# Side-chain edits in a minibinder against a Hoeflea Hpt domain-containing protein

Target, an Hpt domain-containing protein from Hoeflea (possibly a single domain of it): MASYTPNASASQELPQAALDRIAELRRLFIERSDANLLQIRKLLELREVSGGSREKDGELIKLAHSLAGASALFGFPAQGEAAFNAETLLRSPGYSEAEFARVFRDLIGRLSALN

Starting minibinder, 73 residues: SEESLKLLVESYNDSQVEAMIDFGMDELVENYGKKNPEGLEKFKKNISEDVEKGDKRKVLLKILIFMDKVLKN

Computed backbone of the complex, before any changes:
Amino acid sequence: MASYTPNASASQELPQAALDRIAELRRLFIERSDANLLQIRKLLELREVSGGSREKDGELIKLAHSLAGASALFGFPAQGEAAFNAETLLRSPGYSEAEFARVFRDLIGRLSALN
Amino acid sequence: SEESLKLLVESYNDSQVEAMIDFGMDELVENYGKKNPEGLEKFKKNISEDVEKGDKRKVLLKILIFMDKVLKN
Repeated sequence: MASYTPNASASQELPQAALDRIAELRRLFIERSDANLLQIRKLLELREVSGGSREKDGELIKLAHSLAGASALFGFPAQGEAAFNAETLLRSPGYSEAEFARVFRDLIGRLSALN
Repeated sequence: SEESLKLLVESYNDSQVEAMIDFGMDELVENYGKKNPEGLEKFKKNISEDVEKGDKRKVLLKILIFMDKVLKN
């Protein structure tokens, strides 16, 4: 096949350098999983110790939102769904501790599996 | 190249652009800003007009170029 055809496709409009850049960003995302796990565990610990428990929900929401978007972008839909579920739970008016534990265990498991 | 990054940025929908902005800024904070907080603040100031205008694609392009400059060899 010639290097270019007039039939439109997304791959024909992106040079190899752009595709390489996407791949590099994906590798950085994967490499960040340990840092994301550390941040989540730290926020969960602060939540438990503080007694005020939901003060850090805003930070968890930001993290979950970012993970949901980046996971979908870089081809990790199950992790993206877990992050979306976590964000959705935190934005709800009343979640149980059992729901919180289940949702964050799932997200932590998905992040752990990247390594 | 900068031209390749522009094509990449333009290929994303708005949702993808926002996700990439968040990812890129997180990388810059963690891997550049902790060692060079003044440099990160200068960069944030440099893009502030584009952020205020809501020109997300220009913001993302500048982030990707800056990441190449300060996080790549």

The site comprised an apolar patch of the target (Leu25, Leu28, Phe29, Gly69, Ala70, Leu73, Phe74), bordered by its Arg21, Glu24, Arg32 and Ser66, and a neighbouring surface around its Pro15, Ala17, Ala18 and Ile22. Binder helix 2 lay across the patch, helix 1 covered the neighbouring surface, and helix 4 approached target Arg21. All structures and outcomes here were computed, and none was checked by experiment.

Each step edited the template, meaning the best design up to that point. Below, residues belong to the binder unless marked as the target's.

Step 1. Variant L5I/D26L/M67L showed a large predicted loss in affinity, with no reliable pose. In the template, Leu5 had rested against target Arg21, and Met67 had grazed target Arg21 and Leu25. Asp26 had formed a salt bridge with target Arg32 and a hydrogen bond with target Ser66. A leucine side chain can make neither bond, a plausible cost, although the edits were not separated.

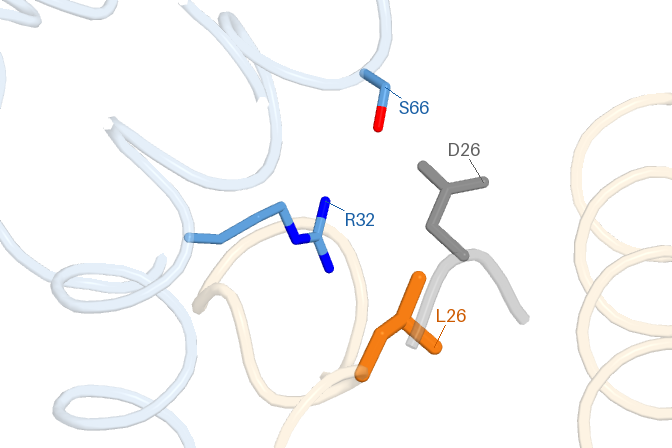
D26L near target Arg32 and Ser66, with the variant laid onto the earlier pose (old side chain gray, new orange, target residues blue). Here and below, any dashes link polar atoms that lie close in one sampled model; the text counts only contacts that most of the models share.

Step 2. Introduced into the template, L7I/Y12L produced a predicted gain in binding. In helix 1, Ile7 kept the contact that Leu7 had made with target Pro15. In the following loop, Tyr12 had leaned on target Leu73, whereas Leu12 found no steady partner. Ala19 now reached target Leu73 and Leu8 reached target Arg21, suggesting that the neighbours had settled closer. Both edits were carried forward.

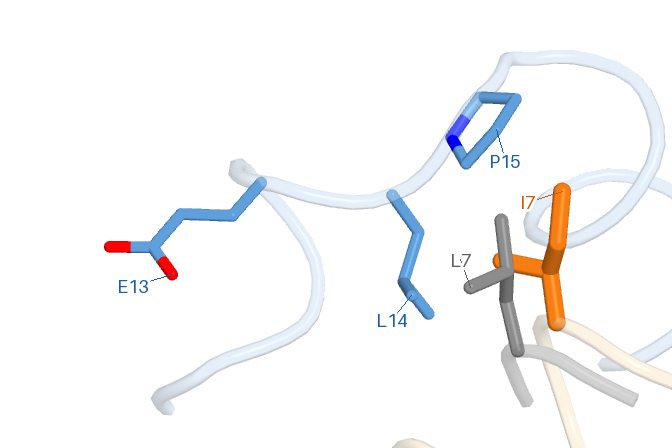
L7I beside target Glu13, Leu14 and Pro15.

Step 3. With L5F/A19V/F23M, the modelled result was a large loss of binding. Phe5 only brushed target Arg21, and Val19 traded target Gly69 and Leu73 for Ala70. Met23 retained target Leu25, Leu28, Phe29 and Phe74 but lost Ala70. The hydrogen bond from Asp26 to target Ser66 disappeared, as did packing by Leu8 on target Arg21 and Leu64 on target Leu25, which implied a disturbed fit across several helices.

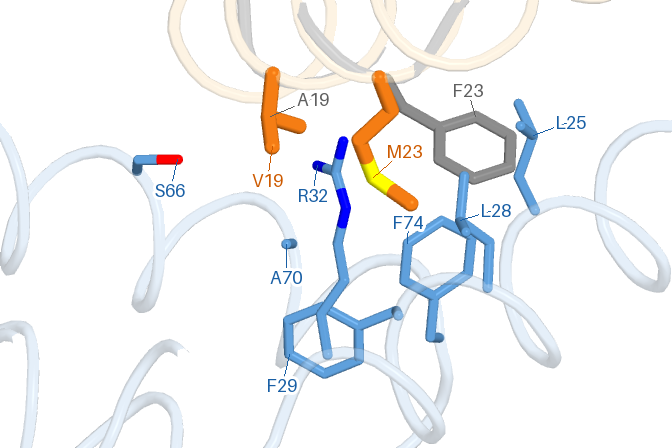
F23M and A19V among target Leu25, Phe29, Ala70 and Phe74, with the old binder laid onto the new pose.

Step 4. Judged against the template, the Q16K/F23Y/D26E variant's predicted hold was far looser, and its placement was uncertain. All three positions lay in helix 2, where Gln16 had touched target Leu73, Phe23 had occupied the apolar patch and Asp26 had bonded to target Ser66. A new charge, a hydroxyl in apolar surroundings or a longer acid could each have interfered.

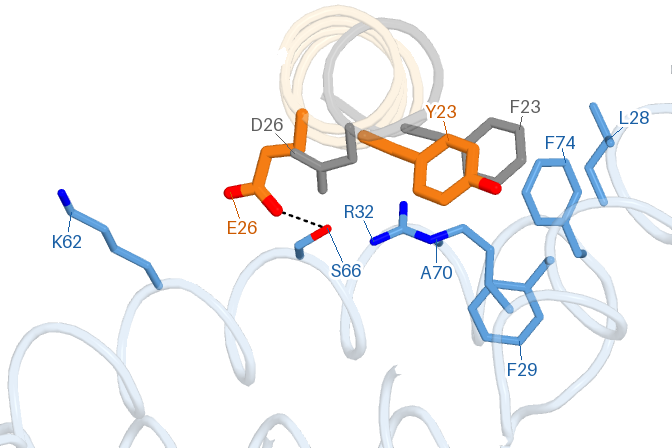
F23Y and D26E near target Phe29, Arg32, Ser66 and Phe74.

Step 5. L8F/F23L was expected to weaken binding greatly. Phe8 kept target Ile22 but lost Arg21, while Leu23 kept most of the patch but lost target Ala70. The pose shifted, with Ser15 meeting target His65 and helix 1 giving up its contacts from Leu5 to target Arg21 and from Ile7 to target Pro15. Conserving apolar character was apparently insufficient when the shapes changed.

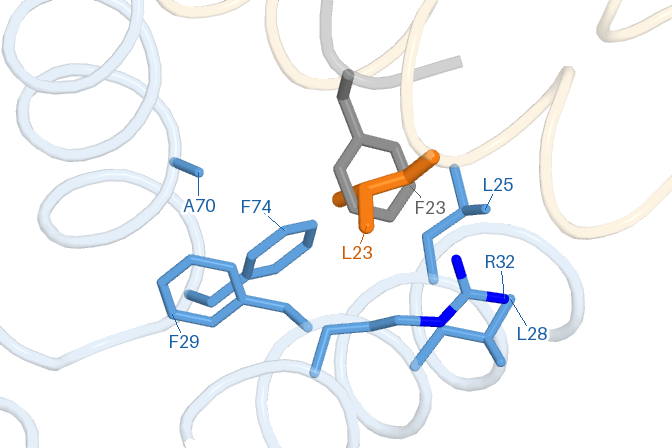
F23L among target Leu25, Leu28, Phe29 and Phe74.

Step 6. After A19S/F23I/D26L, computed affinity fell far below the template's, and no dependable pose emerged. The edits put a hydroxyl where Ala19 had met target Gly69 and Leu73, removed the ring of Phe23, and eliminated the acid that had bonded to target Ser66. Their individual costs were unresolved.

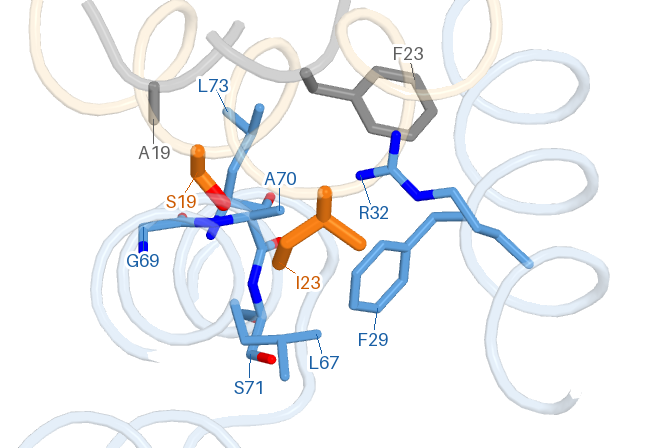
F23I and A19S near target Phe29, Gly69, Ala70 and Leu73, with the variant laid onto the earlier pose.

Step 7. Variant L64I/D68E showed a large predicted loss in affinity and could not be placed with confidence. In helix 4, Leu64 had packed against target Leu25 and Asp68 had paired with target Arg21. Both edits preserved the chemistry, so side-chain branching or reach may have mattered.

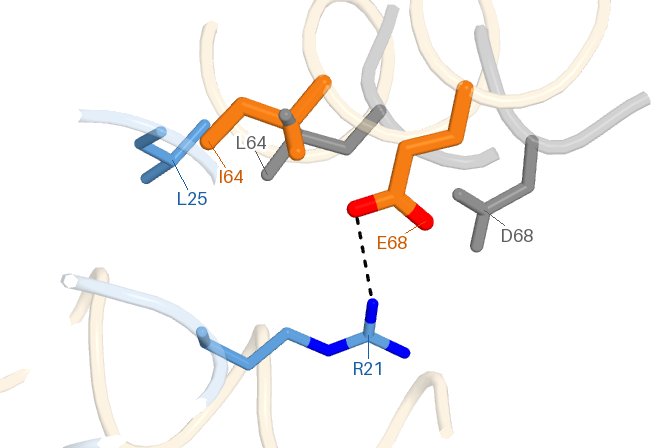
D68E and L64I near target Arg21 and Leu25.

Step 8. Introduced into the template, S4A/E30D/Y32F produced a predicted gain in binding. Ser4 had touched target Ala17, and Ala4 added Ala18, consistent with a small, helix-favoring methyl group suiting two alanines. In helix 2, Glu30 had lacked a steady partner, but the shorter Asp30 formed a salt bridge with target Arg32, which also gained a backbone hydrogen bond with Asp26. Neither Tyr32 nor Phe32 made lasting contact with the target. All three edits were carried forward, with their separate contributions unknown.

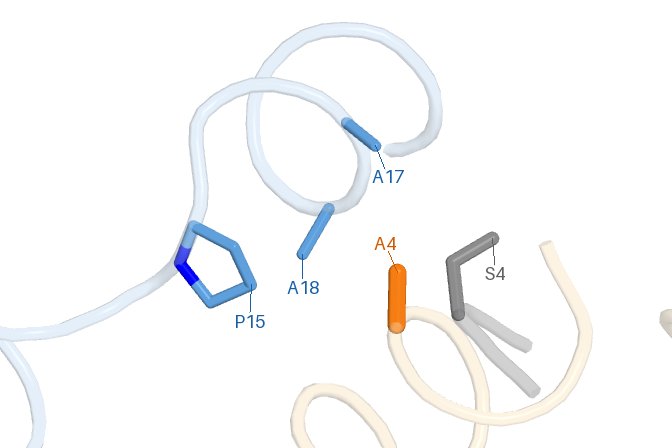
S4A beside target Pro15, Ala17 and Ala18.

Step 9. With A19H/M67Y, the modelled result was a large loss of binding. Tyr67 packed against target Leu28, which Met67 had only grazed. However, His19 kept target Gly69 while losing Leu73, and Asp26 lost its bond to target Ser66. A glycine lets an opposing helix come close, and a side chain larger than alanine may have hindered that approach.

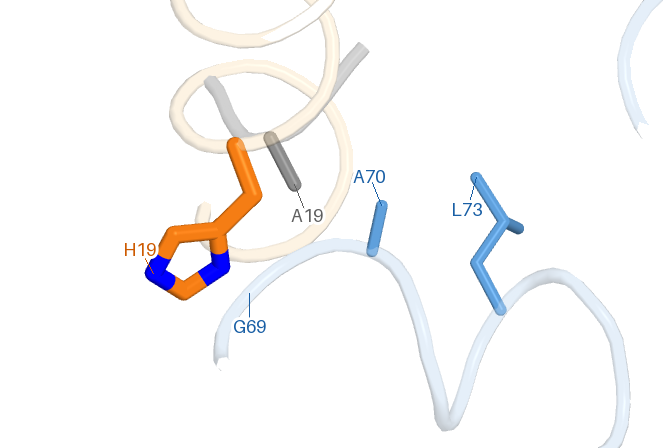
A19H facing target Gly69, Ala70 and Leu73.

Step 10. Judged against the template, the A4F/Q16E/L64V variant's predicted hold was far looser, with no trustworthy pose. Ala4 had sat against target Ala17 and Ala18, where a ring might not fit. Glu16 placed a charge where Gln16 had met target Tyr4 and Leu73. Val64, like the earlier isoleucine, branched close to the backbone and may have suited target Leu25 poorly.

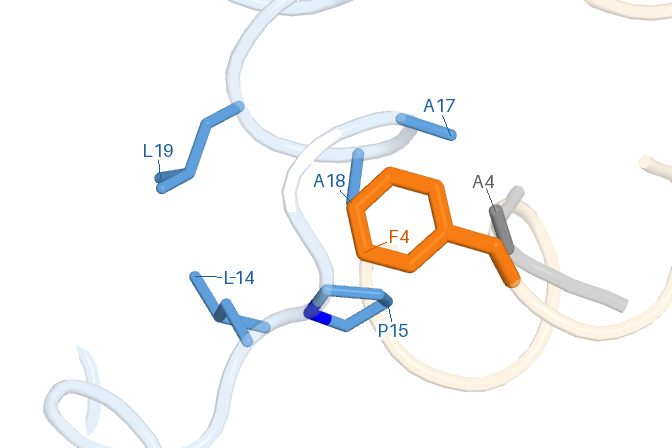
A4F near target Pro15, Ala17 and Ala18, with the variant laid onto the earlier pose.

Step 11. F23G/D30L/L64I was expected to weaken binding greatly, and the pose was unresolved. Glycine removed the ring that had lain against target Leu28, Phe29, Arg32 and Phe74, and it also tends to destabilize helices. Leu30 could not maintain the salt bridge to target Arg32, and Ile64 again altered the side chain facing target Leu25.

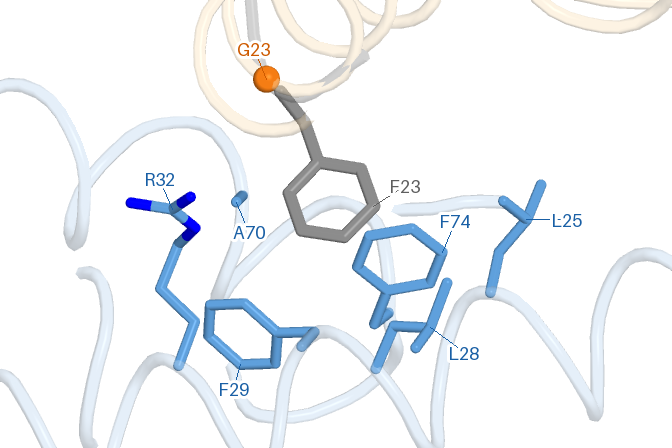
F23G near target Leu28, Phe29, Arg32 and Phe74, with the variant laid onto the earlier pose.

Step 12. After Q16L/F23Y, computed affinity fell far below the template's, without a convincing pose. Leucine seemed chemically compatible with target Tyr4 and Leu73, the partners of Gln16, but was never tested apart from Tyr23. The tyrosine hydroxyl may have been costly to bury in the apolar patch.

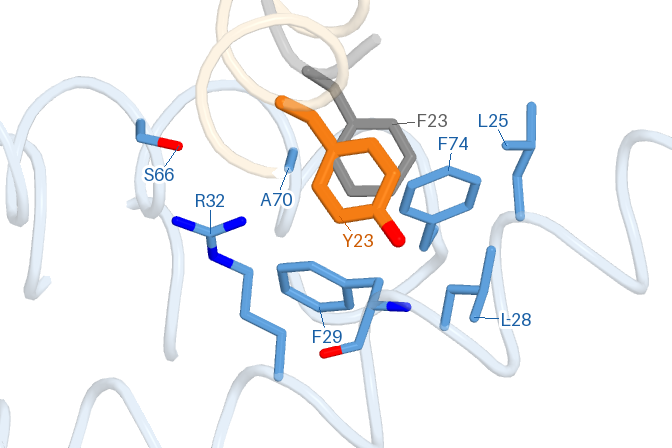
F23Y among target Leu28, Phe29, Arg32 and Phe74.

Step 13. Variant D26E/M67Q showed a large predicted loss in affinity. Glu26 formed a salt bridge with target Arg32, and Gln67 a hydrogen bond with target Arg21. In exchange, position 26 lost its backbone bond to target Arg32 and its bond to target Ser66, and position 67 its light contact with target Leu25 and Leu28. The new polar pairs apparently did not compensate.

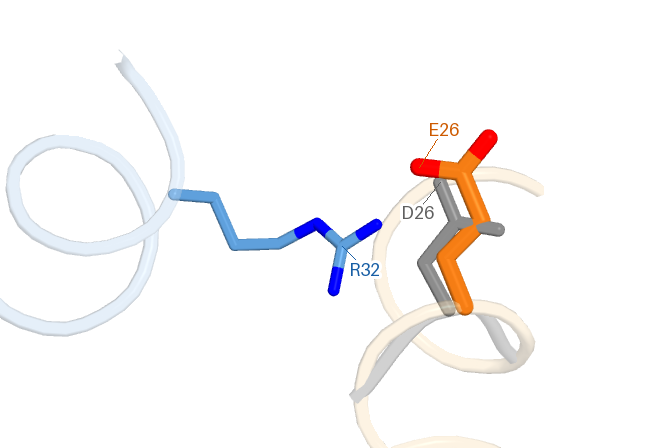
D26E beside target Arg32, with the old binder laid onto the new pose.

Step 14. Introduced into the template, F23W/E27W produced a large predicted loss in binding. Trp23 added target Leu25 and Ala70 but left Arg32, and Trp27 exchanged a salt bridge with target Arg32 for packing on target Leu28, which Leu71 also reached. Meanwhile Ala19, Met20 and Asp26 lost target Leu73, Leu25 and Ser66, respectively. The two bulky rings may have displaced helix 2.

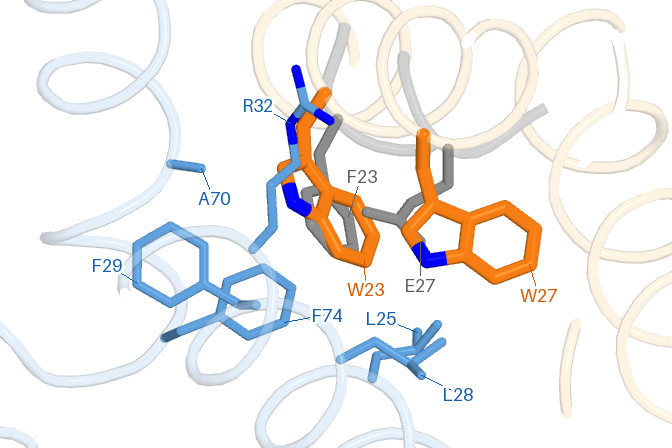
F23W and E27W near target Leu25, Leu28, Phe29 and Arg32.

Step 15. With L5E/F23L, the modelled result was a loss of binding. Glu5 turned packing on target Arg21 into a salt bridge, while Leu23 gained target Leu25 but lost Arg32 and Phe74. Ala19 moved from target Leu73 to Ser66, and Asp26 lost its bond to that serine. New contacts from Leu12 to target Leu73 and from Glu18 to target His65 may have cushioned the loss.

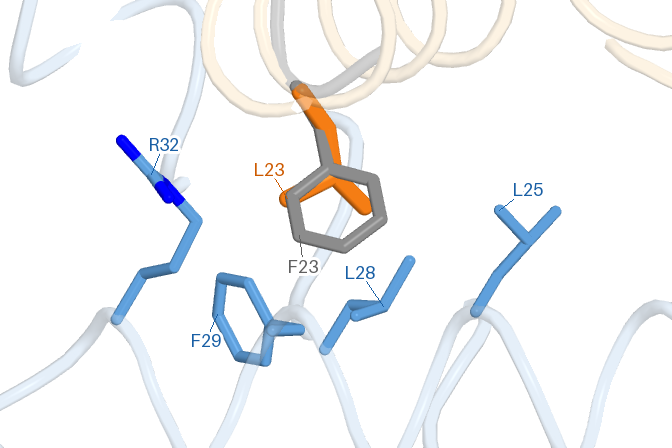
F23L among target Leu25, Leu28, Phe29 and Arg32, with the old binder laid onto the new pose.

Step 16. Judged against the template, the Q16E/F23Y variant's predicted hold was far looser. Glu16 kept target Leu73 but lost Tyr4, and Tyr23 traded target Leu28 for Ala70. Ala19 again lost target Leu73, and Asp26 lost target Ser66, suggesting that helix 2 sat differently despite the conserved ring.

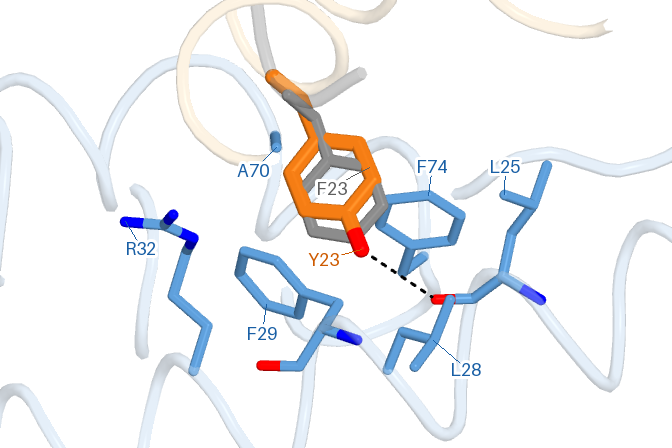
F23Y among target Phe29, Arg32, Ala70 and Phe74.

Step 17. S11Q/N31Y was expected to weaken binding greatly, and no reliable pose was found. Ser11 in helix 1 had only skimmed target Pro6, Asn7 and Leu14, and Asn31 in helix 2 had only skimmed target Arg32. Both replacements were larger, but such slight contacts did not explain the result.

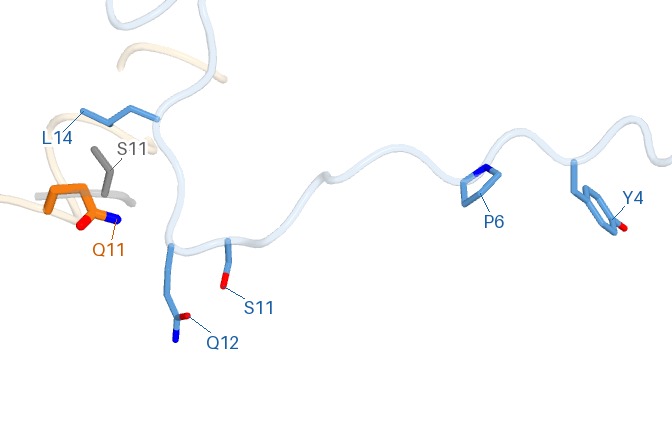
S11Q near target Tyr4, Pro6 and Leu14.

Step 18. After L8K/F23Y/D30E, computed affinity fell far below the template's, and the placement was uncertain. Lys8 put a positive charge where leucine had packed against target Arg21 and Ile22, inviting repulsion. Tyr23 again brought a hydroxyl to the patch, and Glu30 restored an acid that had earlier made no steady contact with target Arg32.

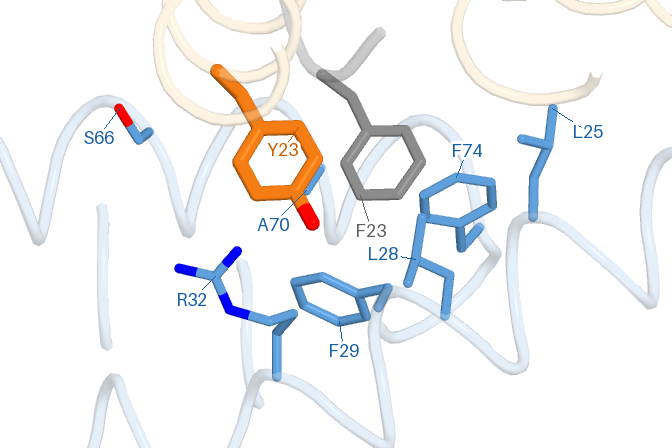
F23Y near target Leu28, Phe29, Arg32 and Phe74.

Step 19. Variant F23G/D68E showed a large predicted loss in affinity, with no dependable pose. It removed the ring from the apolar patch and lengthened the acid paired with target Arg21. Each edit had appeared in another poorly placed variant, but neither had been tested alone.

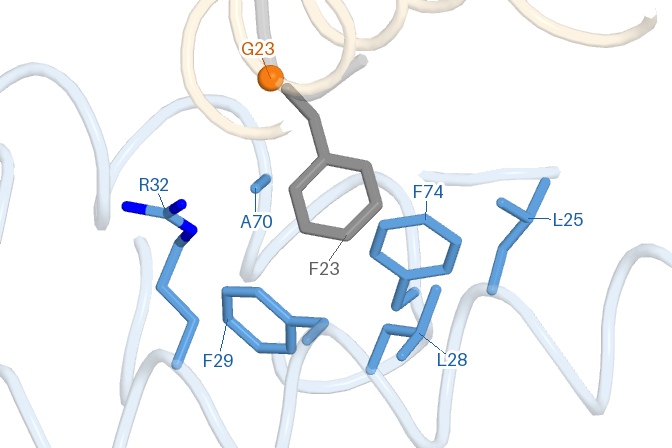
F23G near target Leu28, Phe29 and Phe74, with the variant laid onto the earlier pose.

The best design was the template from step 8, carrying S4A/L7I/Y12L/E30D/Y32F. It was predicted to bind better than the starting design and had a confidently modelled interface, in which Leu12 lay against target Tyr4.

Final sequence: SEEALKILVESLNDSQVEAMIDFGMDELVDNFGKKNPEGLEKFKKNISEDVEKGDKRKVLLKILIFMDKVLKN

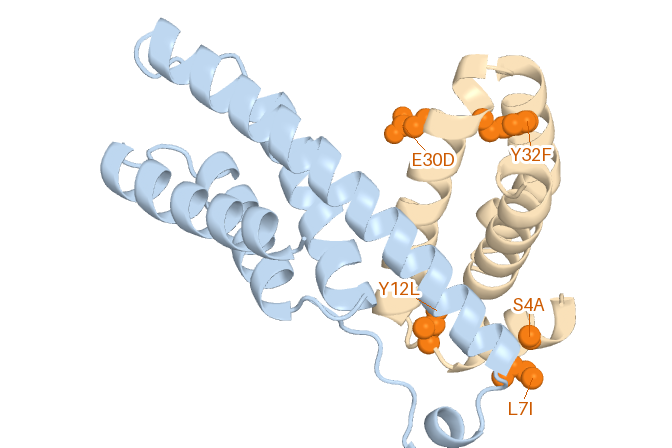
The final complex, with the target pale blue, the binder pale orange and side chains that differ from the start as orange spheres.

The predictions favored an apolar centre on helix 2, with Phe23 against target Leu28, Phe29 and Phe74, Met20 against target Leu25, Leu73 and Phe74, a small Ala19 opposite target Gly69, and a neutral Gln16 beside target Tyr4 and Leu73. On helix 1 they favored a small Ala4 against target Ala17 and Ala18, with aliphatic Leu5, Ile7 and Leu8 covering target Pro15, Arg21 and Ile22. On helix 4, Leu64 suited target Leu25. Around this centre they favored complementary polar groups: Asp26 bonded to target Ser66, Glu27 and Asp30 paired with target Arg32, Asp68 with target Arg21, and Lys72 with target Glu24.

They disfavored variants that replaced Phe23, Ala19 or Asp26, put a beta-branched residue at position 64, or lengthened Asp68. Because edits always came in groups, these preferences remained inferences. New salt bridges or bulkier rings were not favored when they came at the expense of the existing fit of helix 2.